Designing a nanobody against non-SMC mitotic condensation complex subunit 1

How does a binder grip a helical surface where greasy side chains lie among charged ones? It has to cover isoleucine, methionine and leucine without stranding the neighbouring aspartates and lysines away from water or a partner. That is the problem posed by this site on bacterial non-SMC mitotic condensation complex subunit 1. Every structure and outcome here is computed, with no laboratory measurement behind it.

Target, possibly one domain of the protein: MNEIILKLKDKDDKAAYEYSKILRAESAESDKYLHMIPEFAGMLDDKSSYVRTRAFLLICNQARWAKDGQLAEFFDRMSALLYDSKPTVVRQCLQALHEVALYRSEMTDMIIDAVDKIDVSKYKDSISPLIEKDIKELMKVLG

Starting nanobody: QVQLQESGGGLVQPGGSLRLSCAASGTRIRILKLGWYRQAPGKERELVASIFYGGGTRYAESVEGRFTISRDNVKNTLYLQMNSLKPEDTAMYYCRDEVFDSWGQGTQVTVSS

The two are predicted to dock like this:
């Protein structure tokens, strides 16, 4: 298993989180991790919602470097997190899709299709309006 | 820019029906977060019906069971089917989008014997 993946799945969640922030910051500067999209995608179904969310965010962070098909190939697996039982997963993933929307205009219809299926009513009344706000903000970028 | 144009209002007798349409232009209606509002003379504008992403709907209690909101993504149009109309439904009806904060100009519905 790749050492980077092992660190992202570290049982010490705080250490894994801090490591993920370094990778995300480095992704803003270069295409250093672009080749790792398949390995990040392998983390999308992890039992830990923290690990699943990190994977999603890291894949989205490659959007500015990706070429046609490199992100889109994995989008069906990624989109499952938009329907996650934990609202914090859904919200972070919706926010991360802004970068994909910005750099991958060819994925606009895929994103709209996935987001249009989100059933906000399955979450608490205190949470549903927040997710709906996130959807509206993303739709504004996509429109 | 996003534009919303209502149509289908008019004069109708109590118990009658009307179908309002709101044609959207400038973007795909799937992008928008849409609802119908109304304003009777001397009253504040009130929410009548909303349609959420995923297709869920919500209605004001006063129109429960009588009005149906729907949208047609191919025709880029939002609808409000109004059945069993009452004089208290008399108002200017507006289509609204919350994504771009857009309002239509309104269509008058008058329910009078």
């Amino acid at each position: 298993m790749n050492e980077i993946i092992l660190k992202l799945k570290d049982k010490d969640d705080k250490a894994a989180y801090e490591y993920s922030k370094i990778l995300r910051a480095e992704s803003a500067e270069s295409d250093k991790y672009l080749h790792m999209i398949p390995e990040f995608a392998g983390m999308l179904d992890d039992k830990s919602s923290y690990v699943r969310t990190r994977a999603f965010l890291l894949i989205c962070n490659q959007a500015r470097w990706a070429k046609d098909g490199q992100l889109a190939e994995f989008f069906d697996r990624m989109s499952a997190l938009l329907y996650d039982s934990k609202p914090t997963v859904v919200r972070q993933c919706l926010q991360a899709l802004h970068e994909v929307a910005l750099y991958r205009s060819e994925m606009t219809d895929m994103i709209i299709d996935a987001v249009d299926k989100i059933d906000v009513s399955k979450y608490k009344d205190s949470i549903s309006p927040l997710i709906e706000k996130d959807i509206k903000e993303l739709m504004k970028v996509l429109g | 820019q996003v534009q919303l144009q209502e149509s289908g209002g008019g004069l109708v007798q109590p118990g009658g029906s009307l179908r309002l349409s709101c044609a959207a232009s400038g973007t795909r209606i799937r992008i928008l977060k849409l609802g119908w509002y109304r304003q009777a003379p001397g009253k504040e504008r009130e929410l009548v019906a909303s349609i959420f992403y995923g297709g869920g709907t919500r209605y004001a209690e006063s129109v429960e069971g009588r009005f149906t909101i729907s949208r047609d993504n191919v025709k880029n149009t939002l609808y409000l089917q109004m059945n069993s109309l009452k004089p208290e439904d008399t108002a200017m009806y507006y289509c609204r989008d919350e994504v771009f904060d857009s309002w239509g100009q309104g269509t008058q519905v008058t329910v009078s014997s």

Numbering runs sequentially along each chain and follows no antibody scheme. In the starting binder's CDR1 loop, Arg28 and Arg30 form salt bridges with target aspartates, while Ile31 rests on hydrophobic residues. CDR2 places Tyr53 against target Ile135 and Met139, and CDR3 sets Val99 and Phe100 against target Lys140. Each mutant is made from the best design so far and compared with it.

Q: Does Tyr53→His/Gly54→Asn bind better or worse than the starting design?

A: Far worse, by prediction. Tyr53 covers target Ile135 and Met139, and Gly54 shares a backbone hydrogen bond with target Asp116. The mutant cannot be placed reliably. Histidine offers less hydrophobic surface and asparagine restricts the backbone, so either could be responsible. The starting design stays.

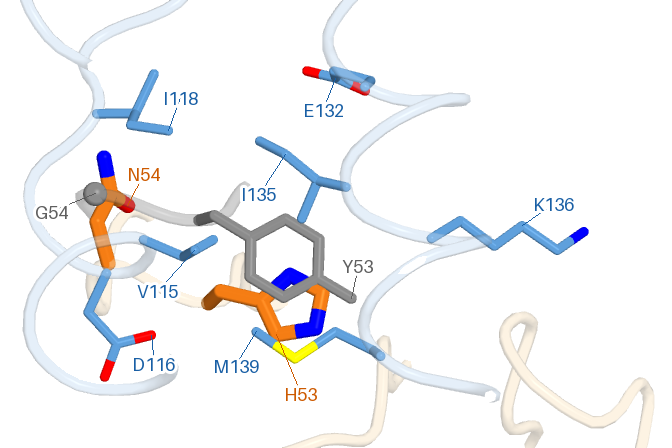
Tyr53→His/Gly54→Asn near target Asp116, Ile135 and Met139, with old side chains gray, new ones orange and target residues blue. Each close-up shows one of several predicted models, with close polar atoms joined by dashes; some don't hold up in repeat predictions, and the text doesn't count them.

Q: With Lys33→Leu/Tyr53→Trp, does the binder hold on any differently?

A: Yes, it is predicted to hold better, and both edits are kept. Lys33 lies against target Glu132 and Lys136, whereas leucine only grazes the latter. Trp53 keeps tyrosine's contacts and adds target Lys136, while binder Val99 now reaches target Met139. The broader ring may cover the patch better, and removing a positive charge near a target lysine may also help.

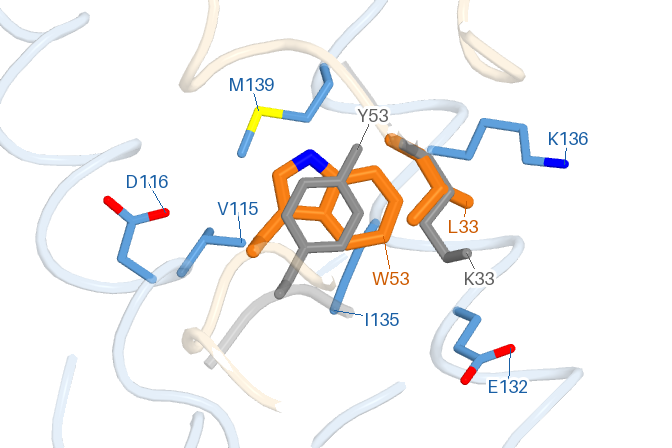
Lys33→Leu/Tyr53→Trp beside target Glu132, Ile135, Lys136 and Met139.

Q: After Val99→Ile, does the binder bind more or less avidly?

A: Much less avidly, the prediction suggests, so valine stays. Valine touches target Lys136, Met139 and Lys140. Isoleucine keeps only the lysines, and binder Arg30 loses its salt bridge to target Asp116. In this setting, one extra carbon may shift how the binder sits.

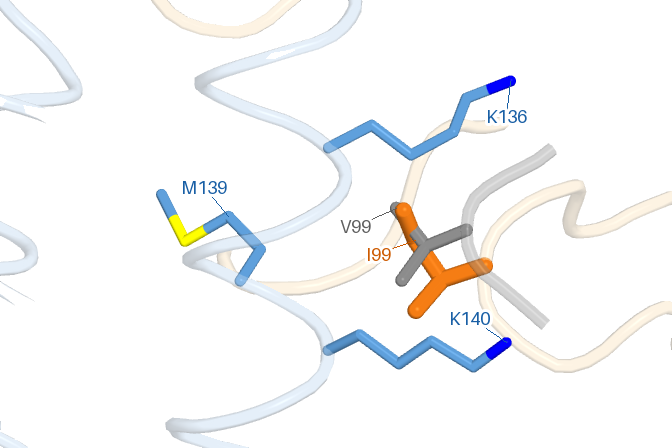
Val99→Ile against target Lys136, Met139 and Lys140.

Q: Does Phe52→Tyr/Phe100→Asp help or harm binding?

A: It harms predicted binding severely and is dropped. Phe52 leans on target Glu132 and Phe100 on target Lys140, but the mutant has no dependable bound arrangement. Aspartate might pair with lysine, yet it gives up a ring that can lie along lysine's hydrocarbon stem. The added hydroxyl at binder position 52 could also be at fault.

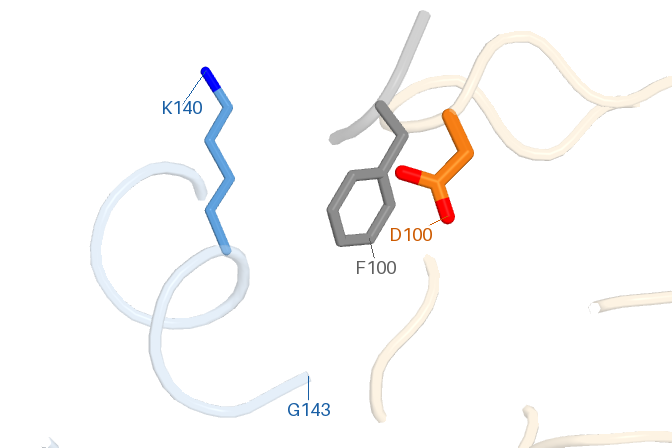
Phe100→Asp near target Lys140 and Gly143.

Q: Is Trp53→Ile/Arg58→Asn better or worse than the best design so far?

A: Worse; computed binding drops sharply, and neither edit is kept. Trp53 spans target Ile135, Lys136 and Met139, while Arg58 has no lasting partner on the target. The mutant's placement is uncertain, but losing the large ring seems the likelier cause.

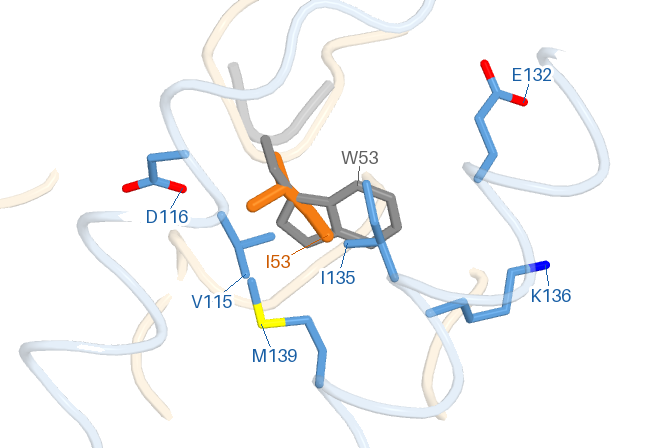
Trp53→Ile, overlaid on the earlier design's pose, with target Ile135, Lys136 and Met139.

Q: Does swapping in Arg28→Tyr/Gly54→Leu change the binder's hold?

A: Yes, it loses much of its predicted hold and is set aside. Arg28 pairs with target Asp109, and Gly54 bonds to the backbone of target Asp116. No convincing complex emerges for the mutant. Tyrosine cannot make the salt bridge, and leucine may crowd a close backbone approach.

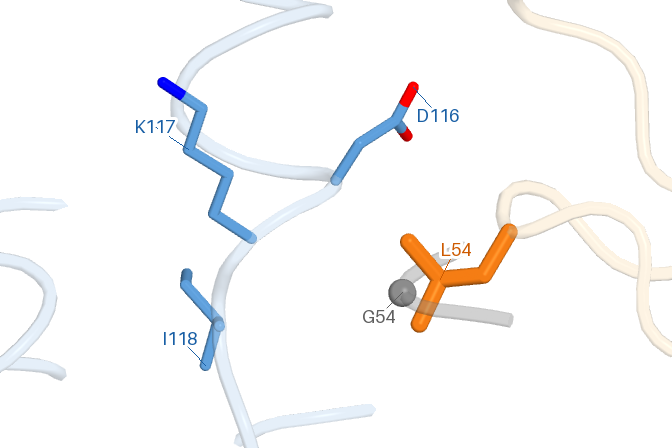
Gly54→Leu beside target Asp116, Lys117 and Ile118.

Q: Is binding more or less avid after Phe52→Ser/Val99→Ile?

A: More avid, as modelled, and this becomes the best design so far. Where Phe52 leans on target Glu132, serine instead hydrogen-bonds to target Asp116. Ile99 retains all of valine's contacts, including target Met139.

The surrounding interface rearranges. Binder Arg28 leaves target Asp109 for the backbone of target Leu142, and binder Arg30 trades target Asp116 for Asp109. Target Ile112 loses binder Ile31 but gains binder Trp53. Since Val99→Ile alone fares badly on the same parent, serine makes the difference between the two mutants, perhaps by letting the loops settle differently. Whether isoleucine adds anything to serine is untested.

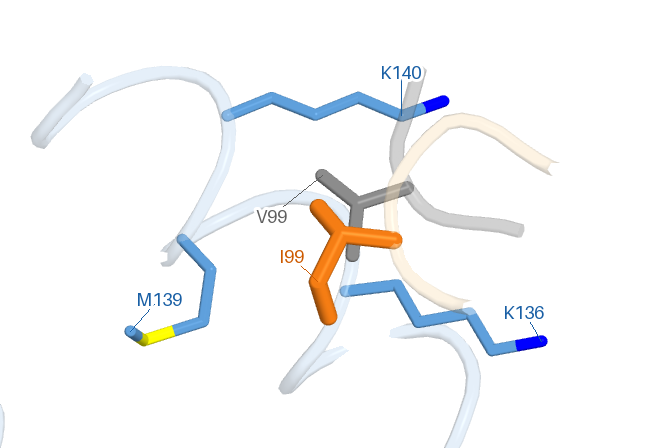
Val99→Ile among target Lys136, Met139 and Lys140.

Q: Put plainly, does Arg30→Leu/Trp53→Ile help or harm?

A: It does great harm to expected binding and is discarded. Arg30 now bridges target Asp109 and Asp113 and touches Ile112. Trp53 covers target Ile112, Val115, Asp116, Ile135 and Met139, with a backbone hydrogen bond to that aspartate. The mutant's contacts cannot be trusted, though lost charge and lost ring surface are both plausible costs.

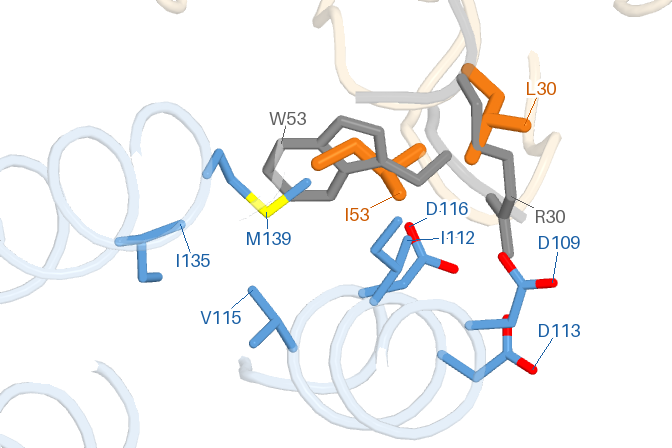
Arg30→Leu/Trp53→Ile, overlaid on the earlier design's pose, with target Asp109, Ile112, Asp113 and Met139.

Q: Would the Phe100→Tyr mutant bind better or worse?

A: Better; predicted binding improves, and tyrosine is carried forward. Both rings rest on target Lys140, so the contacts do not explain the gain. A hydroxyl may simply suit these polar surroundings, though no new hydrogen bond appears.

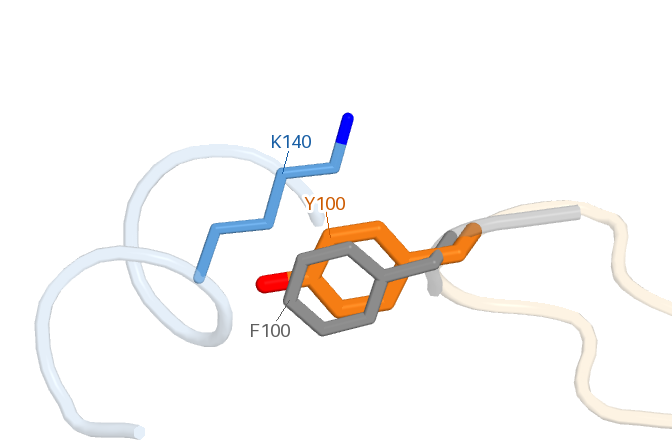
Phe100→Tyr against target Lys140.

Q: With Arg30→Lys/Tyr100→Lys, is the grip any different?

A: Yes, the modelled grip is far weaker, so both edits are dropped. No reliable placement remains. Lys30 keeps the charge facing target Asp109 and Asp113 but lacks arginine's broad hydrogen-bonding head. Lys100 replaces the ring on target Lys140 with a like charge. Either change might be costly.

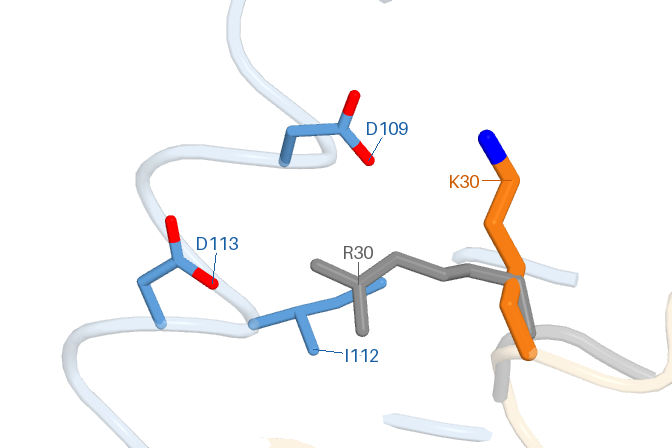
Arg30→Lys, overlaid on the earlier design's pose, with target Asp109, Ile112 and Asp113.

Q: Does Arg28→Tyr/Arg30→Lys make binding more or less avid?

A: Far less avid, by computation, and both arginines stay. Arg28 bonds to the backbone of target Leu142, and Arg30 to target Asp109 and Asp113. Where their replacements sit is unclear. Lysine at binder position 30 again accompanies a large loss, hinting that charge alone is insufficient, but each time a second edit could be to blame.

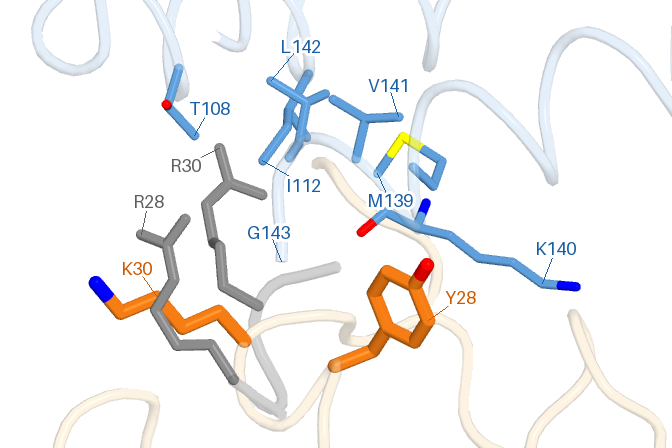
Arg28→Tyr/Arg30→Lys, overlaid on the earlier design's pose, with target Thr108, Ile112 and Leu142.

Q: Is Tyr100→Asp a help or a harm?

A: A large harm to predicted binding, so tyrosine remains. Its ring lies on target Lys140, whereas the aspartate mutant finds no well-defined position on the target. This edit stands alone, which suggests that ring packing is worth more here than an opposite charge.

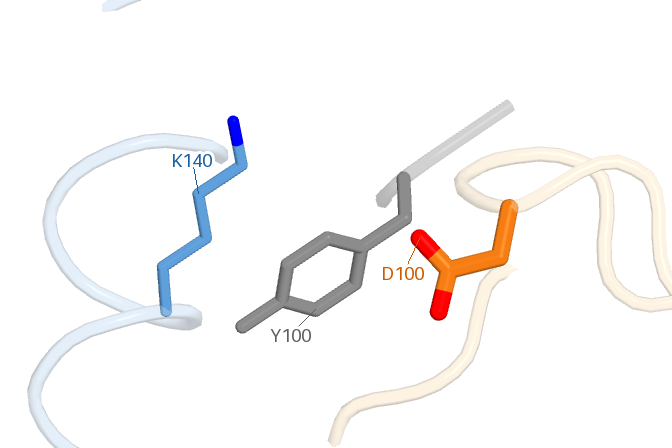
Tyr100→Asp against target Lys140.

Q: Does Ile31→Leu/Trp53→Arg bind better or worse than the best design so far?

A: Much worse, as computed, and it is not kept. Ile31 fits against target Met139, Leu142 and Gly143, while Trp53 covers the adjoining hydrophobic patch. The mutant's binding mode is unresolved. Arginine could reach for target Asp116, but putting charge on that patch is probably expensive, and leucine's different branching may matter too.

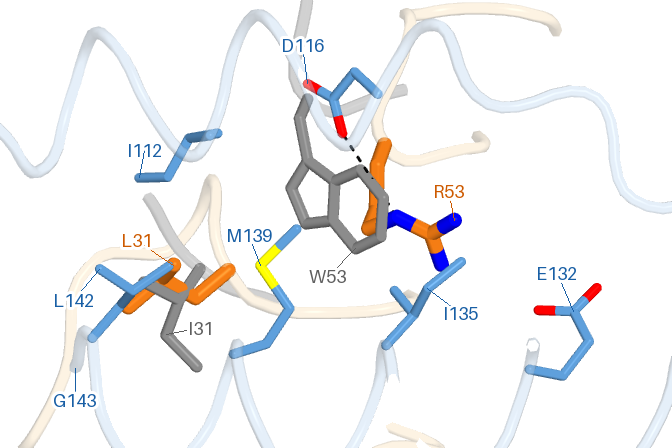
Ile31→Leu/Trp53→Arg near target Ile112, Asp116, Met139 and Leu142.

Q: If Trp53→Met/Ile99→Gln is swapped in, does the hold change?

A: Yes, the predicted hold falls steeply, and the mutant is left behind. Trp53 and Ile99 share target Met139, and Ile99 also meets target Lys140. The new side chains cannot be located with confidence. Flexible methionine may be a poor substitute for a flat ring, and glutamine brings a polar amide to a greasy contact.

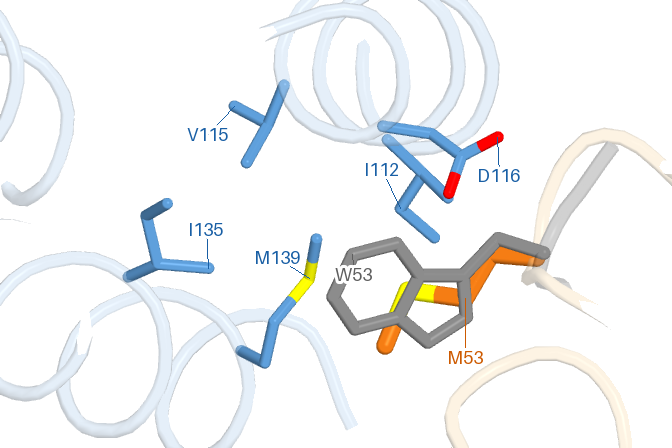
Trp53→Met among target Ile112, Val115, Asp116, Ile135 and Met139.

Q: After Ile99→Leu, does the binder bind more or less avidly?

A: Much less avidly, according to the prediction, so isoleucine stays. Leucine keeps target Met139 and Lys140 and adds Lys136, but binder Trp53 loses target Val115. The altered branching may nudge the binder out of place, although these modest changes hardly explain so large a drop.

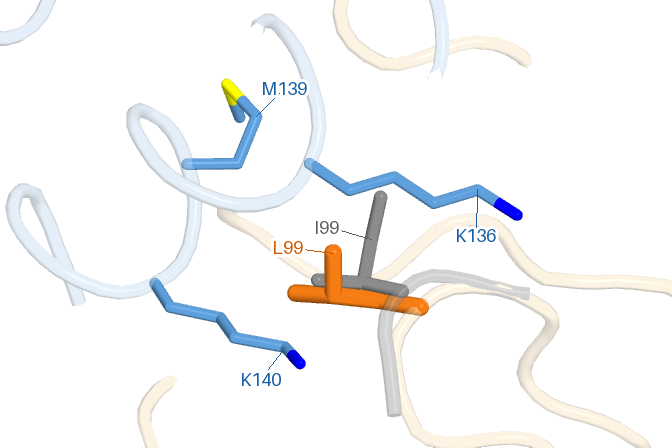
Ile99→Leu beside target Lys136, Met139 and Lys140.

The best design overall carries Lys33→Leu/Phe52→Ser/Tyr53→Trp/Val99→Ile/Phe100→Tyr. It is predicted to bind far better than the start, with a confidently modelled interface.

Final nanobody: QVQLQESGGGLVQPGGSLRLSCAASGTRIRILLLGWYRQAPGKERELVASISWGGGTRYAESVEGRFTISRDNVKNTLYLQMNSLKPEDTAMYYCRDEIYDSWGQGTQVTVSS

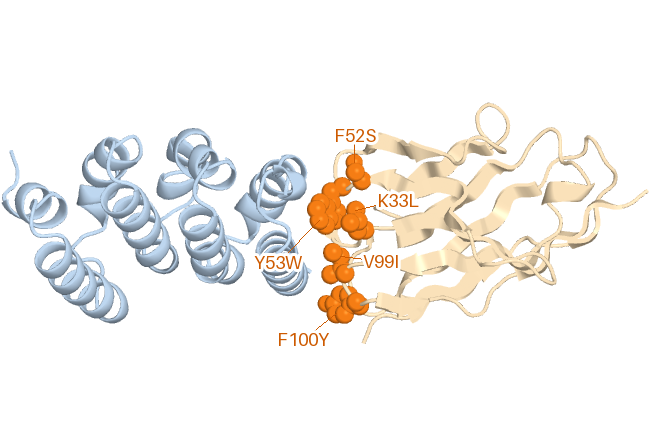
The final complex, with the target pale blue, the binder pale orange and side chains that differ from the start as orange spheres.

The predictions favor a hydrophobic centre with polar anchors around it. Binder Trp53 supplies a broad ring over target Ile112, Val115, Ile135 and Met139, while binder Ile31 and Ile99 close around the same methionine. Binder Arg30 pairs with target Asp109 and Asp113, binder Arg28 bonds to the backbone of target Leu142, and binder Gly54 makes a backbone hydrogen bond with target Asp116. Against target Lys140, binder position 100 does best with an aromatic ring, tyrosine ahead of phenylalanine.

On the binder, the predictions argue most directly against aspartate at 100, leucine at 99, and isoleucine at 99 while 52 is still phenylalanine rather than serine. They also discourage replacing Arg28, Arg30, Ile31, Trp53 or Gly54, though that evidence comes only from paired edits.